# Fitting a helical minibinder to a Siphonobacter DUF1877 protein

The site on this DUF1877 domain-containing protein from Siphonobacter posed a problem of mixed chemistry. Greasy side chains lay among charged and hydrogen-bonding groups, so a 72-residue minibinder had to cover the former without stranding the latter. All the structures and binding outcomes here came from computation, and none was measured.

Target sequence: MSLGLWFLRVSEHRLRQYQINEKLGEENLLKSDLDEPNEHLPEESRTDVDKAWEGIIYLLTGKPLSEAFSNPLTVHICGKHSLDVPLEYAMVSPRFLTAADVKESLGILNLLTDDVLRSRFNAEEMNALDIYPGYWEEIEADYVLNAFQHLKEFYAKAAEQNQAVIMYLS

Starting binder: ESKREKFLRYIKKALEEAKKAEEENGKKDSDEDDDDFLEFVQYHILFKAVFKFFNANGLDDDNISAFLKFLQ

The two are predicted to dock like this:
Amino acid sequence: MSLGLWFLRVSEHRLRQYQINEKLGEENLLKSDLDEPNEHLPEESRTDVDKAWEGIIYLLTGKPLSEAFSNPLTVHICGKHSLDVPLEYAMVSPRFLTAADVKESLGILNLLTDDVLRSRFNAEEMNALDIYPGYWEEIEADYVLNAFQHLKEFYAKAAEQNQAVIMYLS
Amino acid sequence: ESKREKFLRYIKKALEEAKKAEEENGKKDSDEDDDDFLEFVQYHILFKAVFKFFNANGLDDDNISAFLKFLQ
Repeated sequence: MSLGLWFLRVSEHRLRQYQINEKLGEENLLKSDLDEPNEHLPEESRTDVDKAWEGIIYLLTGKPLSEAFSNPLTVHICGKHSLDVPLEYAMVSPRFLTAADVKESLGILNLLTDDVLRSRFNAEEMNALDIYPGYWEEIEADYVLNAFQHLKEFYAKAAEQNQAVIMYLS
Repeated sequence: ESKREKFLRYIKKALEEAKKAEEENGKKDSDEDDDDFLEFVQYHILFKAVFKFFNANGLDDDNISAFLKFLQ
């Protein structure tokens, strides 16, 4: 059992449809939550960073999400805006970045080099701070940094297509 | 320690963390977006505790029963 952070890149038009028509947004996100191919969106429009997402937040801010949510860097992972989608299987409203936000966030995230972020990885501190999923070891620095690079590549694809990104816990 | 007592220990830690986050949000003039993000954070704190309990203790009938009794 794991808690993942999922990302869905969509056109600005589709984002507006989710905002206006809560049922359409719920149906698409629900299909993703059940780990089924989303019949209305290409499979490459959705990705996750598995269990690495709070580790990424820790590398960016030095804090767990419970303390990092006030740090301006955190919104580039968790989203700047809330999407009001009442999902039966999701207890948390998804969040989003507009197409303009995605471009800004990618630019900011790219200012942090791989070497700088790798130097911040500290398994002992991450376990002491209860960074999800726990049981961190130094070899897992690659796991978190690869997940972060994967997410930036996903944002880059969204930026190229002038897309927004929706993120949700699952 | 019973399964229920173990589960409640995970939840108690999570509720303390959720309260700390709520107090930090209350120290500033929050708007609707700040309150929505606090909600996201608080659900994350609770889900993390639940998932850690099940990952450490398994999804057997005793552990599921402890979780369900808490929801009552």

Mutations always refer to the binder, and each mutant was built on the best design so far.

## The long second helix and its neighbors

The first mutant combined Val41Thr and Phe54Val. Val41 had rested against the target's Leu65 and Phe69, and Phe54 against its Met1. Computationally, this binder compared very unfavorably with the starting design, and no reliable bound structure emerged. Shrinking Phe54 may have cost packing at the target or within the binder, but the two mutations could not be separated.

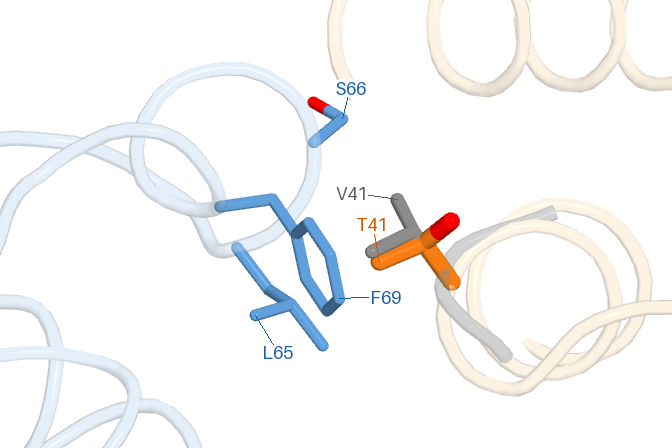
Val41Thr beside the target's Leu65, Ser66 and Phe69, with the old side chain gray, the new one orange and target residues blue. Here and below, any dashes link polar atoms that lie close in one sampled model; only those that persist from model to model count as bonds in the text.

Lys13Glu came with Val41Ala. Lys13 had no consistent partner, while Val41 touched the target's Leu65 and Phe69. Following these mutations, predicted binding was sharply reduced, with no dependable placement. Alanine was plausibly too short to fill valine's space, although the charge reversal could also have contributed.

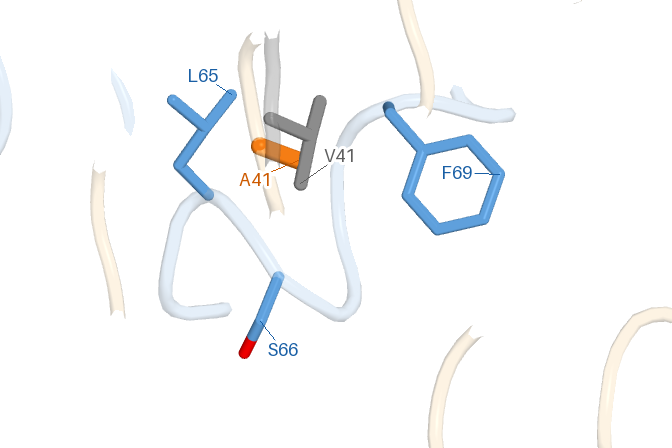
Val41Ala near the target's Leu65, Ser66 and Phe69.

Next were Lys20Met, at a position without steady target contact, and Phe51Leu, whose original ring lay on the target's Met1, Ser2 and Leu3. The predicted affinity trailed far behind the starting design's, and the binding mode was uncertain. Position 51 may have needed a flat ring, though the methionine was not cleared.

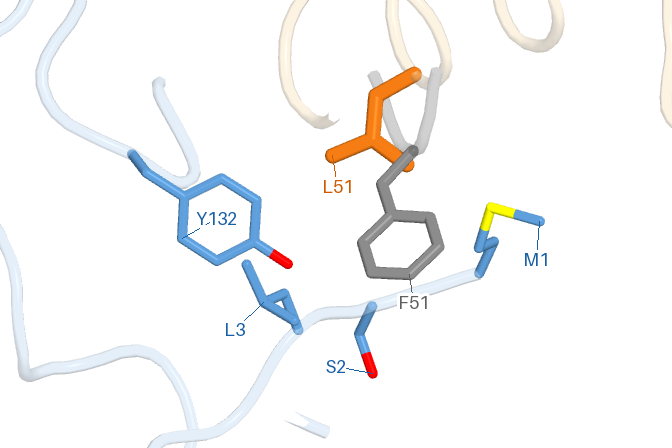
Phe51Leu with the target's Met1, Ser2, Leu3 and Tyr132.

Lys13Pro was paired with Phe37Leu. Lys13 made no lasting contact, whereas Phe37 reached the target's Phe69, Thr74, Val75, Cys78 and Arg95. In the calculation, the pair appeared neutral and was not kept. Leucine retained the target's Phe69, Thr74 and Arg95, and the binder's Asp35 picked up the target's His81 and Ser82. A smaller hydrophobe apparently sufficed here.

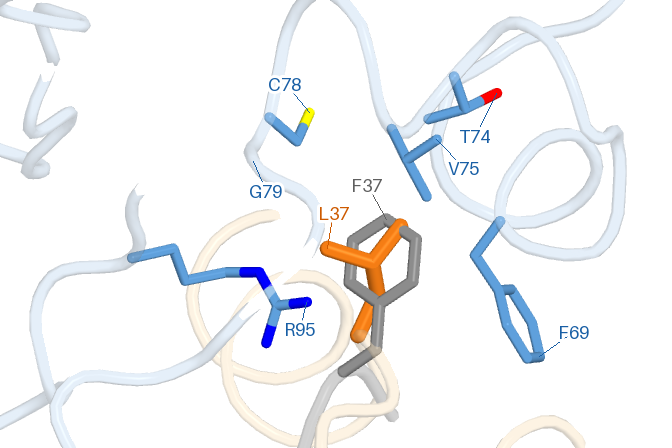
Phe37Leu among the target's Phe69, Thr74, Val75, Cys78, Gly79 and Arg95.

Phe37His, Phe40Trp and Tyr43Leu then arrived together. Phe37 had occupied the patch just described, Phe40 had met the target's Cys78, Val92, Arg95 and Leu169, and Tyr43 its Met91 and Val92. This mutant's modelled binding was much weaker than the starting design's, without a trustworthy complex. Added polarity at 37, crowding at 40 and lost surface at 43 were all possible causes.

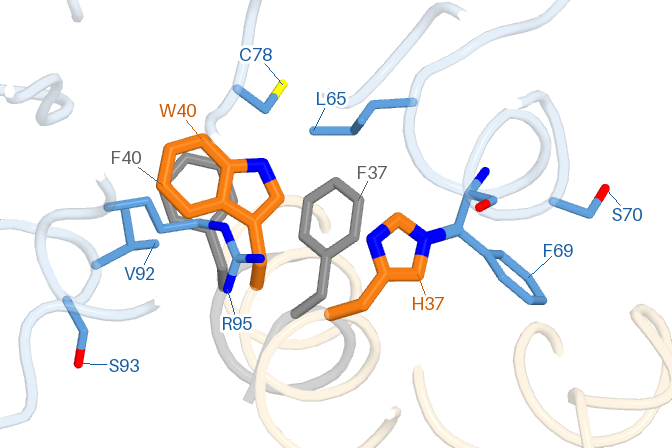
Phe40Trp and Phe37His with the target's Leu65, Phe69, Ser70, Cys78, Val92, Ser93 and Arg95.

## Around the target's N-terminus

Glu24Asp shortened a residue that only grazed the target's Phe69, and Phe54Ile replaced the ring on its Met1. The binder carrying both was computed to bind far less favorably than the starting design and found no convincing position. Both mutants with a beta-branched residue at 54 had now fared badly, suggesting that phenylalanine suited this helical position better, though neither isolated the change.

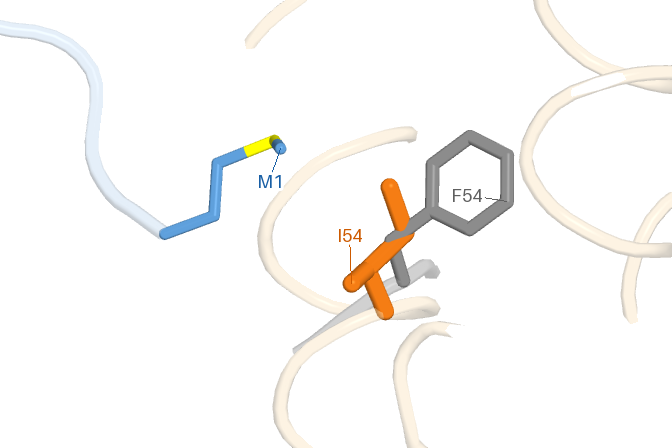
Phe54Ile next to the target's Met1.

Asn55His and Ala56Asp followed. Asn55 had hydrogen-bonded to the backbone of the target's Met1, and Ala56 had no regular contact. With these mutations, predicted binding was enhanced, and both were carried forward. Each new side chain hydrogen-bonded to the target's Tyr135, and His55 also packed against it. The binder's Phe51 now lay on the target's Tyr132 and Pro133. Engaging a tyrosine, which offers both a ring and a hydroxyl, probably outweighed the lost backbone bond.

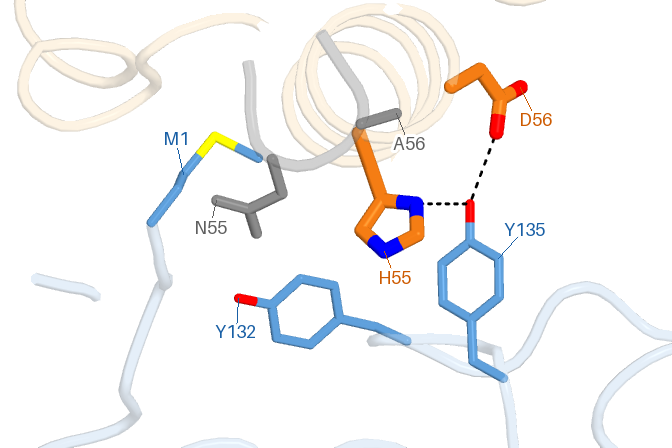
Asn55His and Ala56Asp with the target's Met1, Tyr132 and Tyr135.

## Along the central face

The next mutant carried Asp36Ser, Val41Thr and Phe51His. Asp36 had hydrogen-bonded to the target's Ser82, Val41 had touched its Leu65 and Phe69, and Phe51 its Tyr132 and Pro133. The predicted affinity exceeded that of the best design so far, so all three stayed.

Ser36 hydrogen-bonded to the target's Ser82 and Arg95, and the binder's Asp33 gained a bond to the target's His81. His51 kept a ring against the target's Tyr132, while Thr41, shaped much like valine, preserved the old packing. The richer polar network may have helped, but no single mutation could take the credit. Threonine was tolerated here, which shifted suspicion for the first mutant toward Phe54Val.

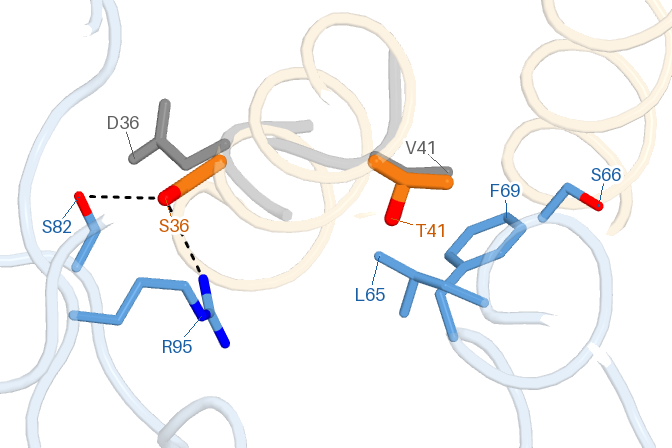
Val41Thr and Asp36Ser with the target's Leu65, Ser66, Phe69, Ser82 and Arg95.

Tyr43Gln and Ile45Leu altered residues that had leaned on the target's Leu3 and Val92, and on its Ser66, respectively. In the model, they appeared to compromise binding severely. Gln43 kept the target's Val92 but lost its Leu3. Leu45 still met the target's Ser66, yet the binder's Glu17 and Glu24 let go of the target. Glutamine likely covered the greasy patch poorly, and the reshaped residue 45 may have displaced the first helix.

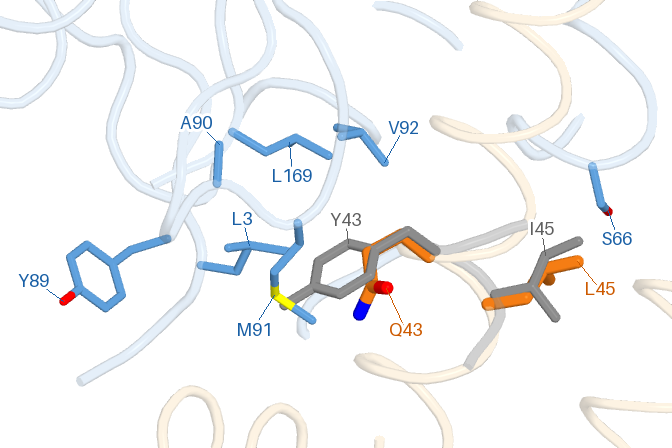
Tyr43Gln and Ile45Leu with the target's Leu3, Ser66, Tyr89, Ala90, Met91, Val92 and Leu169.

Ser36Tyr was tested with Phe37Glu. Ser36 had bonded to the target's Ser82 and Arg95, and Phe37 had filled the patch around its Leu65, Phe69 and Cys78. Predicted binding was much weaker than that of the best design so far, and no credible arrangement was found. Despite the nearby arginine, burying a carboxylate there was probably costly, and tyrosine may have overfilled serine's space.

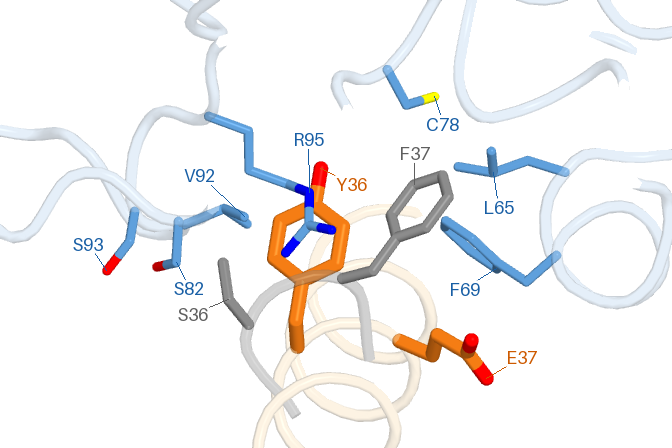
Phe37Glu and Ser36Tyr with the target's Leu65, Phe69, Cys78, Ser82, Val92, Ser93 and Arg95.

## The flanking helices

Ala21Val, in the first helix, accompanied Ser65Ala, in the third. Ala21 had touched the target's Phe69, while the binder's Ser65 had no stable partner. Computationally, this mutant compared favorably with the best design so far and replaced it. Val21 spanned the target's Ser66 and Phe69, and Ala65 just brushed its Met1 and Met91. The binder's Glu24 gained a hydrogen bond to the target's Ser70 as Glu17 lost its contact with the target's Ser66. Valine's extra bulk may have filled a gap, and alanine may have steadied its helix.

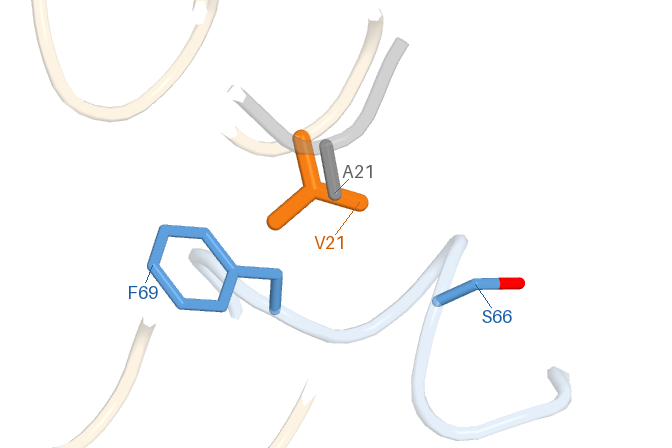
Ala21Val against the target's Ser66 and Phe69.

Lys19Ala and Gln72Leu changed two residues that had not engaged the target consistently. Afterward, predicted binding was essentially unaltered, and neither was retained. Ala19 stayed uninvolved, while Leu72 reached the target's Met91. A contact from the chain's flexible end was perhaps worth little.

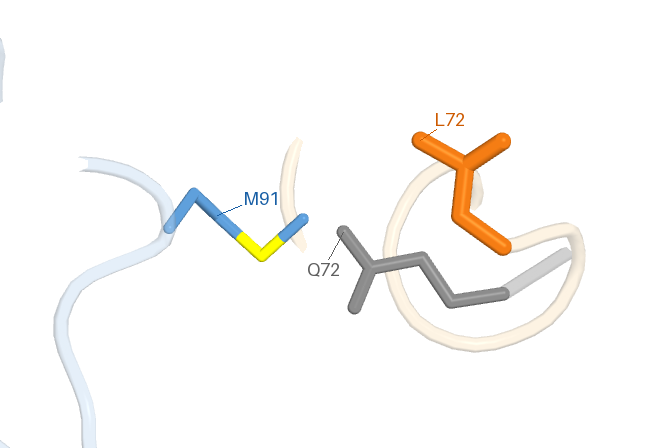
Gln72Leu beside the target's Met91.

## The hydrophobic patch and its polar rim

Glu32Leu, Ser36Leu and Tyr43His were made together. Glu32 had sat near the target's like-charged Asp84, Ser36 had bonded to its Ser82 and Arg95, and Tyr43 had covered its Leu3, Met91, Val92 and Leu169. The computed affinity fell far short of the best design so far, and the complex was not predicted with confidence. Any relief from repulsion was presumably outweighed by losing serine's hydrogen bonds, tyrosine's broad surface, or both.

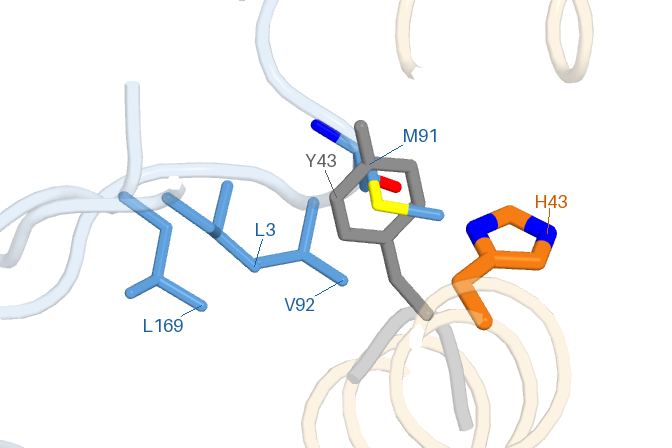
Tyr43His with the target's Leu3, Met91, Val92 and Leu169.

Glu39Arg came with Phe40Val. Glu39 had only skimmed the target's Val92, whereas Phe40 had nestled among its Leu5, Trp53, Leu65, Cys78, Arg95 and Leu169. The pair appeared to weaken modelled binding greatly. Arg39 remained marginal, Val40 reached only the target's Val92, and the binder's Glu24 and Thr41 slipped off the target's Phe69. An emptied pocket was the likeliest explanation.

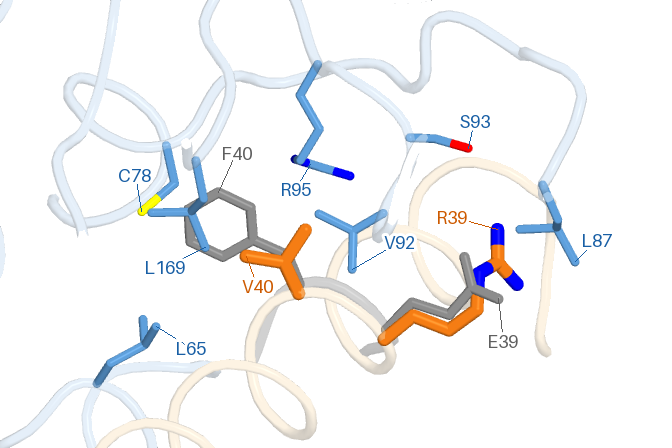
Phe40Val and Glu39Arg with the target's Leu65, Cys78, Leu87, Val92, Ser93, Arg95 and Leu169.

Asp33Ala was combined with Phe37Tyr. Asp33 had hydrogen-bonded to the target's His81 and Ser82 backbone, and Phe37 had contacted its Leu65, Phe69, Thr74, Cys78 and Arg95. Predicted binding was on par with the best design so far, which stayed in place. Ala33 lost its contacts, but Tyr37 kept most of the packing and hydrogen-bonded to the target's Thr74. The binder's Asp34 also formed a salt bridge with the target's Arg95, so gains and losses may have cancelled.

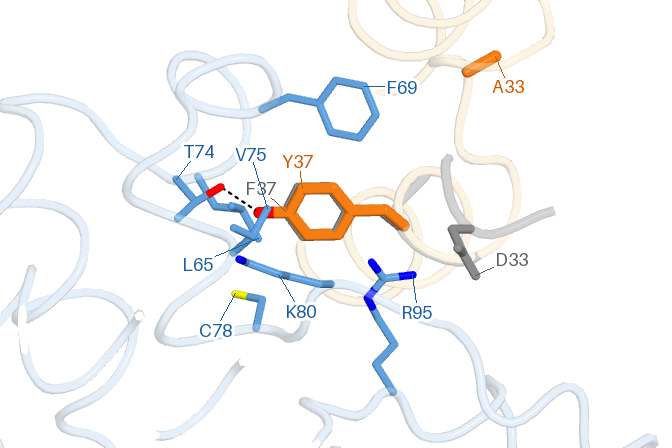
Phe37Tyr and Asp33Ala with the target's Leu65, Phe69, Thr74, Val75, Cys78, Lys80 and Arg95.

## What this target wants from a binder

The best design overall carried Ala21Val, Asp36Ser, Val41Thr, Phe51His, Asn55His, Ala56Asp and Ser65Ala. It was predicted to bind far better than the starting design, with a confidently modelled interface.

Final binder: ESKREKFLRYIKKALEEAKKVEEENGKKDSDEDDDSFLEFTQYHILFKAVHKFFHDNGLDDDNIAAFLKFLQ

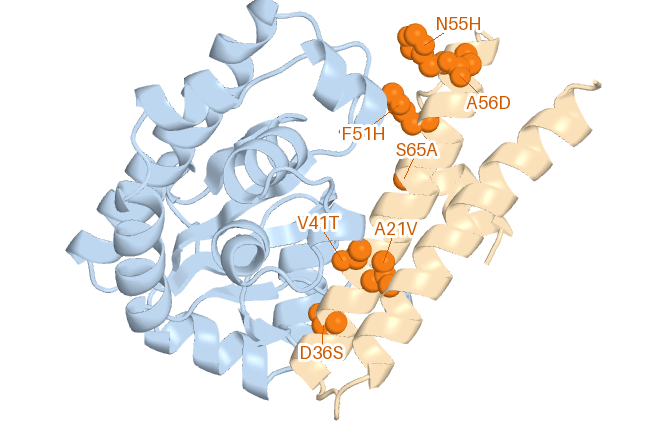
The final complex, with the target pale blue, the binder pale orange and the side chains that differ from the start as orange spheres.

The predictions favored a hydrophobic center on the binder's second helix: phenylalanine at 40 in the pocket by the target's Trp53 and Leu169, tyrosine at 43 over its Leu3 and Val92, and phenylalanine, tyrosine or leucine at 37. Valine or threonine at 41 and valine at 21 suited the target's Phe69.

Around that center, they favored a small hydrogen-bonding residue at 36, a ring at 51, and histidine and aspartate at 55 and 56 facing the target's Tyr135. The binder's His44 and Lys48 paired with the target's Glu54 in both the starting and final designs, but were never varied.

The models argued against resizing residue 40, replacing Tyr43 with something smaller, putting histidine or glutamate at 37, adding bulk at 36, and placing alanine at 41, leucine at 51 or a beta-branched residue at 54. Every mutant carried several mutations, so each of these preferences remained an inference.